# Mutations in a minibinder against a Shewanella DsrH-like protein

Target, a DsrH-like protein from Shewanella: MILHHIQSSSAQSAGLRLALRYAGKQDALIISGNATGSLLHASWQAKLAGKTVYFLDEDVHARGLTAMITARYPDAKLVDYHDWVKLSLTFDKVITW

Starting design, a 68-residue minibinder: SRKFGFSPDELVKVFIKHFHNLHSPKVEKMMKKVFAEYSDSEKEYIFREVMSSGLNAEEVEKFFKKLQ

The predicted pose of the binder on its target:
Amino acid sequence: MILHHIQSSSAQSAGLRLALRYAGKQDALIISGNATGSLLHASWQAKLAGKTVYFLDEDVHARGLTAMITARYPDAKLVDYHDWVKLSLTFDKVITW
Amino acid sequence: SRKFGFSPDELVKVFIKHFHNLHSPKVEKMMKKVFAEYSDSEKEYIFREVMSSGLNAEEVEKFFKKLQ
Repeated sequence: MILHHIQSSSAQSAGLRLALRYAGKQDALIISGNATGSLLHASWQAKLAGKTVYFLDEDVHARGLTAMITARYPDAKLVDYHDWVKLSLTFDKVITW
Repeated sequence: SRKFGFSPDELVKVFIKHFHNLHSPKVEKMMKKVFAEYSDSEKEYIFREVMSSGLNAEEVEKFFKKLQ
């Protein structure tokens, strides 16, 4: 089980695309930093459907995205640093994109 | 800190899992925030355990100096 950490909003959302390409069924995504803003484009809703997705709450809140994330990704979880440590212990590996 | 409820030994594991990702400023910042909840003696214990884990000692020391 791999935890895929996407933290940059590089052009064309390359980190998120690569993470989705290589994520196994038991893997999860955690989205933080400026990568939270990459999800403003509605096309990501379908691409993330059925995936286990976490958003770092502090980063979503700091960017004013809480309402959008909650409405668009109702099955995703907003997580704090305590949850991040727990996820880091739960997954076998962490890959940062 | 007691808020997190994770032992220093658990933090050793977390650090090792993220070590090669510390080149990312975001990952470094998140890790610093976690370590800020722990006492100097707990950080020293974690430092000593991580130093014996086979990671690059200079890079480990560089991170732990930033916690001072």

The site centred on a target helix carrying Y81, H82, W84, V85, K86, S88 and L89. Beside this largely aromatic and aliphatic surface lay the target's strand residues H5, V94 and T96, its loop residues Q7 and F91, and the acidic E58, D59 and D80. The starting binder covered the site with its N-terminal loop, helices 1 and 2, and the loop between them.

All structures and outcomes here were predicted by computation, and none was measured in an assay.

## F4→Y

F4→Y brought a decline in predicted affinity from the starting design. In the binder's N-terminal loop, F4 lay against target H82 and hydrogen-bonded to it through the backbone. Tyrosine kept the packing but lost that bond, and binder N21 lost its bond to the backbone of target V94. The added hydroxyl may have altered how the loop sat. The mutation was not kept.

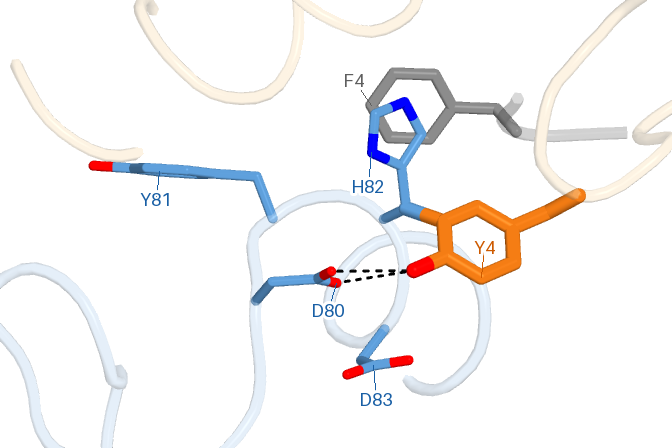
F4→Y, with the old side chain in gray, the new one in orange, and target D80, Y81, H82 and D83 in blue. Throughout, dashed lines are the polar contacts of just the one model drawn; the text goes by what most predictions agree on, which may be fewer bonds.

## E10→D

With the starting design as the baseline, E10→D lowered computed affinity. Both acids touched target L89 from binder helix 1, and binder V34 gained a contact with target Y81, so the contacts did not explain the decline. Aspartate's weaker preference for helices was one possible cause. E10 stayed.

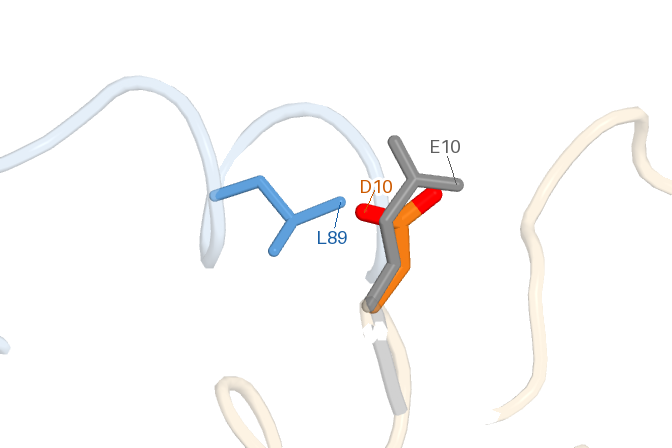
E10→D beside target L89.

## N21→V

As for N21→V, the binder was predicted to bind far worse. From the loop after helix 1, binder N21 had hydrogen-bonded to the backbone of target V94 and rested against T96. The mutant could not be placed reliably on the target and was dropped. Valine lacks a hydrogen-bonding side chain and disfavors some turn conformations open to asparagine, and either difference might have mattered.

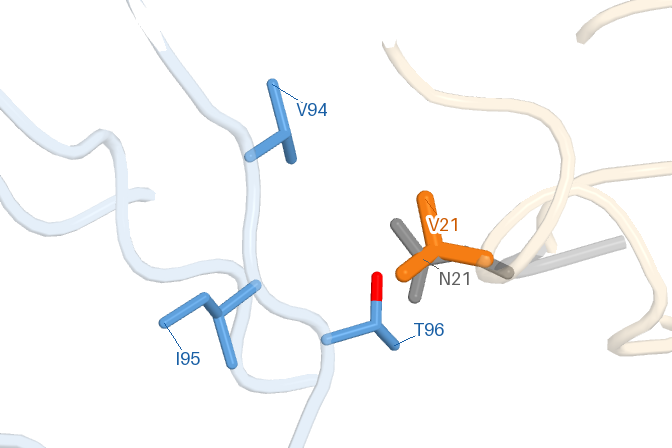
N21→V laid onto the earlier design's pose, near target V94, I95 and T96.

## H18→Y

With H18→Y, the binder was expected to hold the target less avidly. On binder helix 1, H18 packed against target W84, S88 and V94 and hydrogen-bonded to S88. Tyrosine kept the S88 and V94 contacts but exchanged packing on W84 for a hydrogen bond. Elsewhere, binder K26 gained a salt bridge with target E58, while binder N21 lost its bond to V94. The longer ring perhaps fitted this spot less well, and H18 was retained.

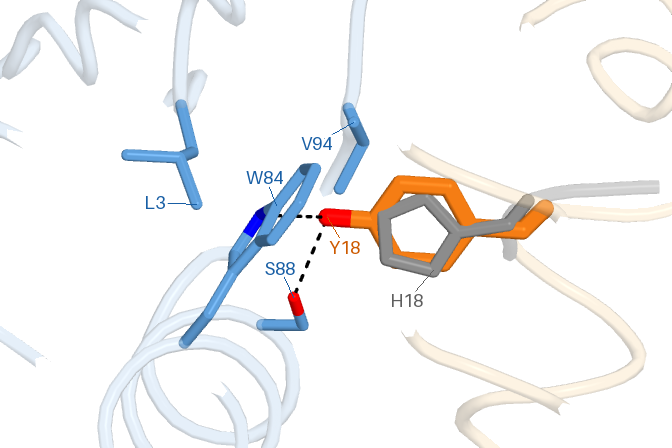
H18→Y among target L3, W84, S88 and V94.

## N21→H

Introduced into the starting design, N21→H produced a large loss in modelled binding. As with valine, no dependable pose emerged to compare with asparagine's contacts on target V94 and T96. Histidine can form hydrogen bonds, so polarity alone seemed insufficient, and asparagine's size or backbone preferences may have shaped the loop. The starting sequence remained the working design.

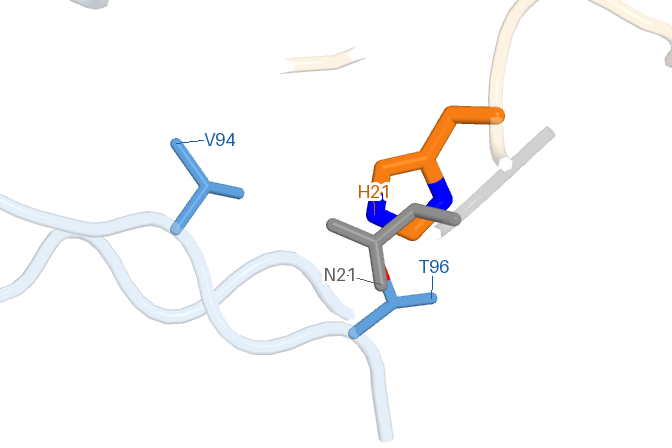
N21→H near target V94 and T96.

## K43→L

K43→L gave an improvement in predicted affinity over the working design. Neither side chain, on binder helix 3, made a lasting contact with the target. Leucine may have acted indirectly by stabilizing the helix or its packing within the binder. Binder K26 gained a salt bridge with target E58, and binder N21 lost its bond to target V94. Both changes had also accompanied H18→Y, so they did not account for the outcome by themselves. K43→L was carried forward.

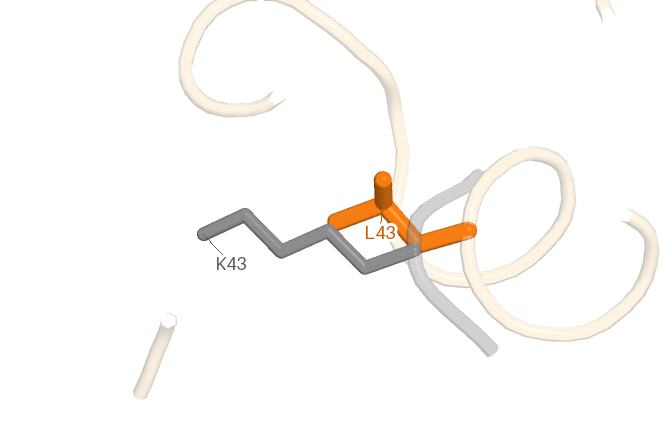
K43→L, with no target residue close enough to draw.

## K29→Y

Against the new working design, K29→Y kept computed affinity near baseline. On binder helix 2, K29 formed a salt bridge with target E58 and leaned on Y81. Tyrosine kept only the Y81 contact, and binder K26 also lost its bridge to E58. Either these charge pairs contributed little or aromatic packing made up for them. The mutation was not adopted.

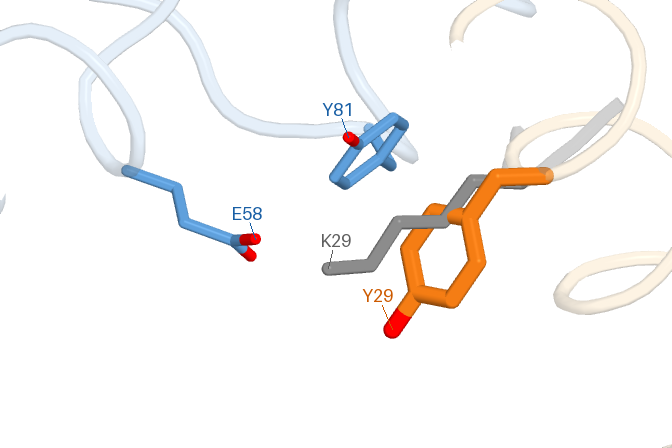
K29→Y beside target E58 and Y81.

## V50→I + A57→S

With V50→I + A57→S, the binder ended up binding better in the prediction. Binder positions 50, in helix 3, and 57, in helix 4, had no persistent target contact before or after, leaving the gain unexplained by the interface. An adjustment of the binder's own fold was plausible, but neither mutation was tried alone. Both joined the working design.

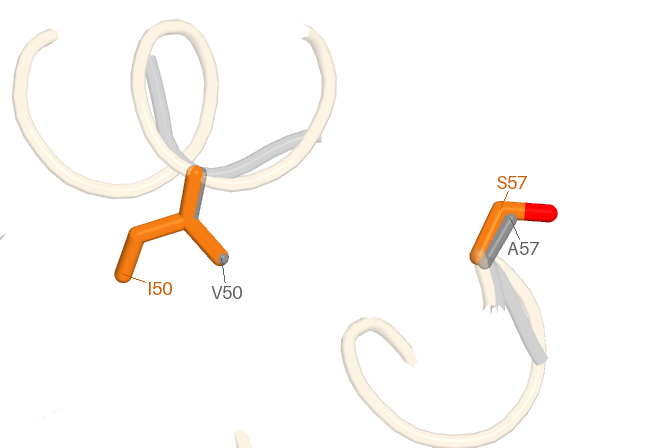
V50→I + A57→S, with no target residue near enough to show.

## M30→V

With M30→V, the binder was expected to bind far less avidly. In the working design, M30 reached from binder helix 2 to target Y81, W84 and V85. Valine still met the aromatic residues but no longer touched V85. Binder V14 also lost target S88 and binder K26 lost its bridge to E58, although binder H18 and N21 gained contacts. A short, β-branched residue probably filled this hydrophobic patch poorly and suited the helix less well. M30 stayed.

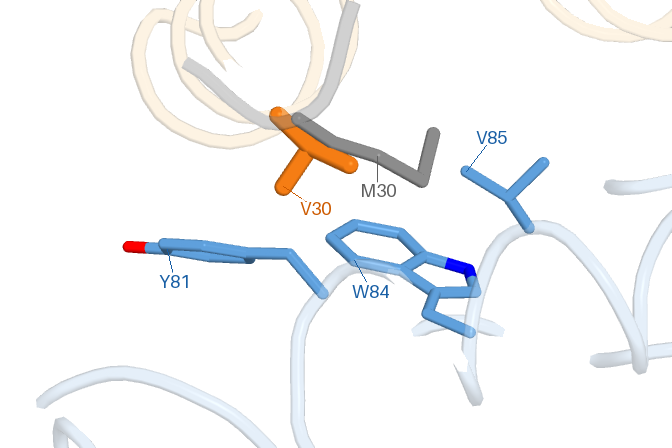
M30→V against target Y81, W84 and V85.

## K33→R

Introduced into the working design, K33→R produced essentially no net change in modelled binding. On binder helix 2, K33 lay against target Y81. Arginine preserved that contact and added a salt bridge with target E58. Exposed charge pairs often yield little because water already solvates both partners, which may have applied here. The mutation was left out.

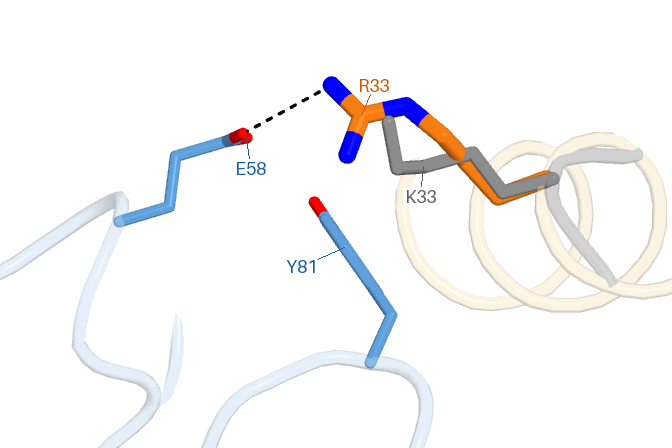
K33→R beside target E58 and Y81.

## F4→L

Predicted affinity for F4→L showed no real departure from the working design. Binder F4 by now only packed against target H82, and leucine made no stable target contact. The ring therefore seemed dispensable in this background, and the earlier decline with tyrosine may have reflected its hydroxyl or the different background. F4 remained.

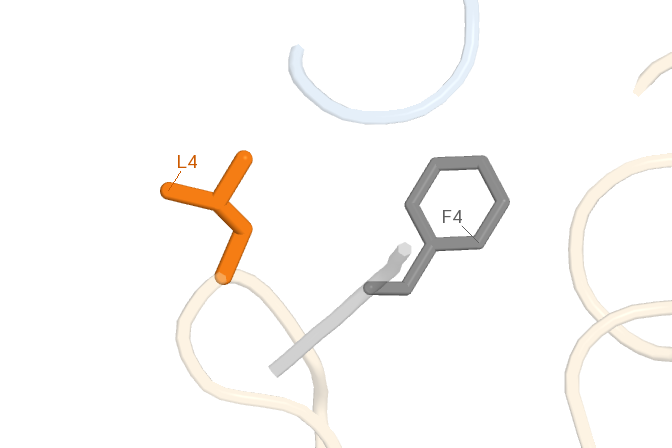
F4→L, with the old binder laid onto the new pose and no target residue close enough to draw.

## K26→E

Relative to the working design, K26→E lowered computed affinity. On binder helix 2, K26 formed salt bridges with target E58 and D59 and touched W84. Glutamate kept the W84 contact, met target S32 and hydrogen-bonded to the backbone of G33, but it placed a negative charge near D59. Replacing attraction with repulsion likely outweighed the new contacts, and the mutant was discarded.

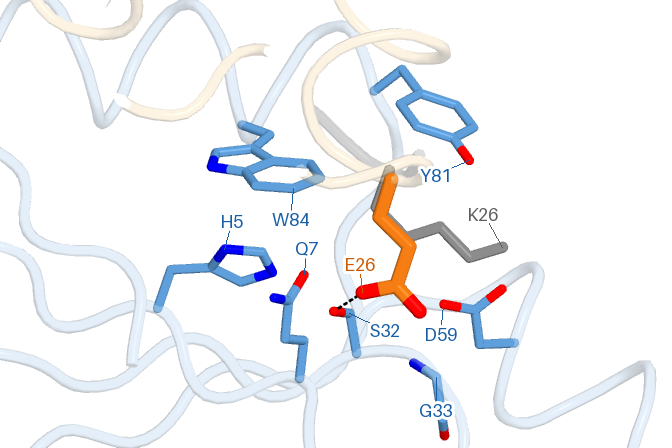
K26→E among target residues including S32, G33, D59 and W84.

## K33→L

As for K33→L, the binder was predicted to bind about as well as before. Leucine rested on target Y81 as lysine had. Together with the arginine mutant, this suggested that binder position 33 could serve that ring with a hydrocarbon stretch and did not need a charge. The working design was unchanged.

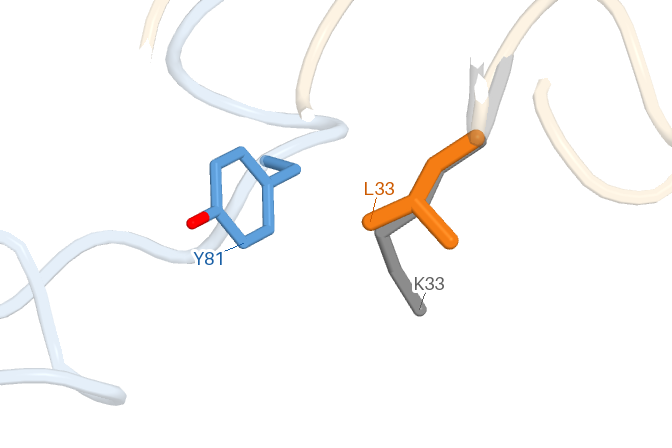
K33→L against target Y81.

## I16→K

With I16→K, the binder was expected to bind more avidly. Neither residue at this position in binder helix 1 held a steady contact with the target, but the pose moved. Binder R2 gained packing on target H82, F4 on V85, and K17 on V94. Binder V14 lost target V85, N21 lost T96, and S24 lost its hydrogen bond to Q7.

In the new arrangement, binder helix 3 lay over target Y81 and W84, previously covered by helix 2. Swapping a hydrophobic residue for a charged one may have changed how the binder's helices packed, though the contacts did not establish a cause. I16→K was carried forward.

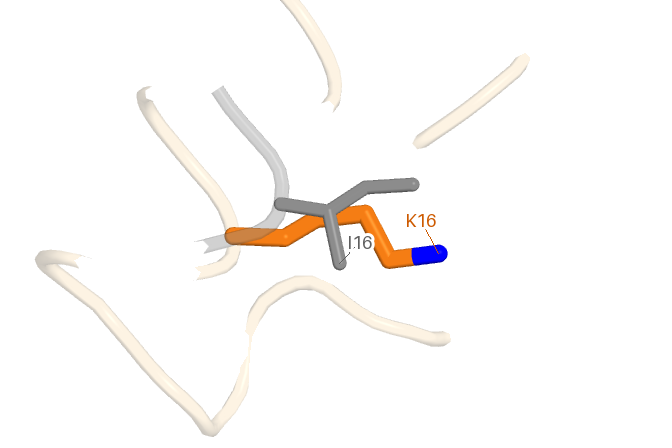
I16→K, with no target residue within drawing distance.

## K26→E + R48→K

Introduced together, K26→E + R48→K produced a loss in modelled binding from the working design. Binder K26 had no longer been engaging the target, whereas glutamate contacted target S32 and W84 and again sat close to the like-charged D59. On binder helix 3, R48 had bridged to target E58 and packed against Y81, and lysine did neither.

The pose shifted, restoring the earlier contacts of binder V14, N21 and S24. Meanwhile binder F47 lost target Y81, and binder K17 lost its bond to L89 and its packing on V94. Repulsion and the lost arginine contacts could both have contributed, but their shares could not be separated. Neither mutation was kept.

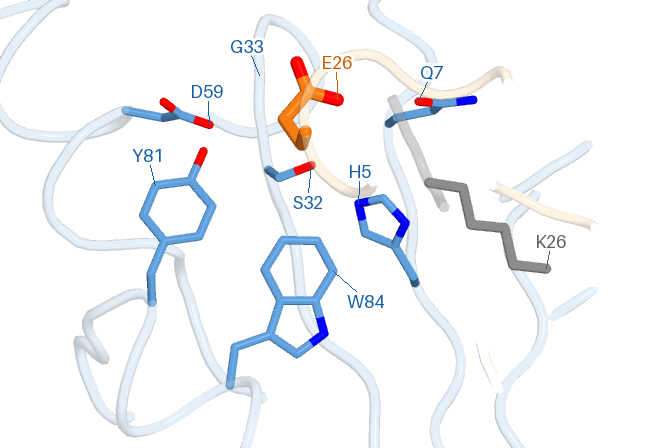
K26→E, with the old binder laid onto the new pose, near target residues including S32, D59 and W84.

## F6→D

F6→D led to a decline in predicted affinity from the working design. From the binder's N-terminal loop, F6 nestled against target H82, V85, K86 and L89, and aspartate maintained none of these contacts. Binder F4 lost its backbone bond to H82 while gaining target Y81, and binder M51 gained a backbone bond to target Q7. A small, charged side chain was probably a poor substitute for a ring covering this mostly nonpolar surface. F6 was retained.

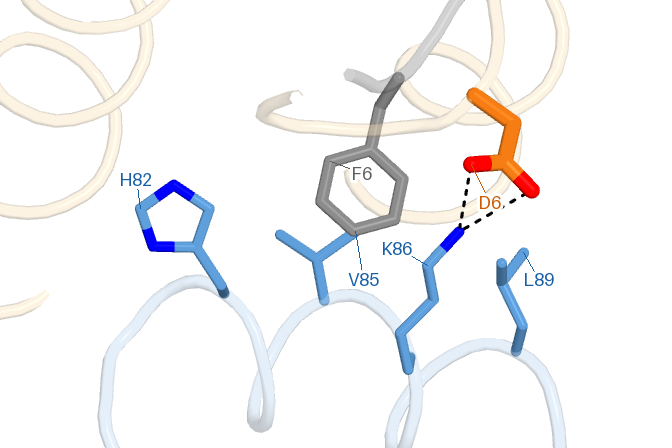
F6→D beside target H82, V85, K86 and L89.

## I16→K + K43→L + V50→I + A57→S

The best design overall carried these four mutations: SRKFGFSPDELVKVFKKHFHNLHSPKVEKMMKKVFAEYSDSELEYIFREIMSSGLNSEEVEKFFKKLQ

It was predicted to bind far better than the starting design, and its interface was modelled with confidence. None of the retained mutations made a steady target contact, so their benefit was presumably indirect.

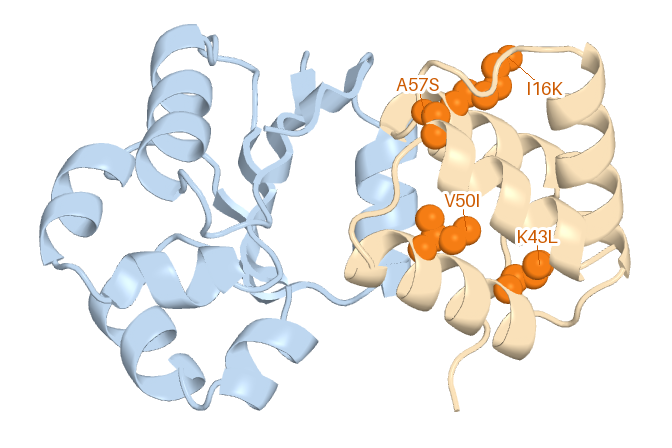
The final complex, with the target in pale blue, the binder in pale orange, and the side chains that differ from the start as orange spheres.

## What the predictions favored

The predictions favored hydrophobic cover along the target helix from Y81 to L89. In the final design, binder F6 supplied a ring against target H82, V85, K86 and L89, assisted by F4, E10 and V14. Binder F47 and M51 covered the patch around target W84, where the earlier pose had strongly preferred methionine to valine at binder position 30.

Polar contacts bordered this core. Binder K17 bonded to the target backbone at S88, L89 and F91, and binder H18, preferred to tyrosine, bonded to S88. Binder R2 and R48 paired with target D80 and E58, respectively. Apart from H18, these polar residues were never varied alone, so their importance was inferred from the structure.

The changes to avoid were aspartate at binder positions 6 and 10, tyrosine at 4 and 18, valine or histidine in place of N21, valine at 30, and an acid at 26 near target D59. An extra salt bridge to target E58 offered little predicted benefit. The computed gains came from keeping the contacting side chains and changing the scaffold behind them.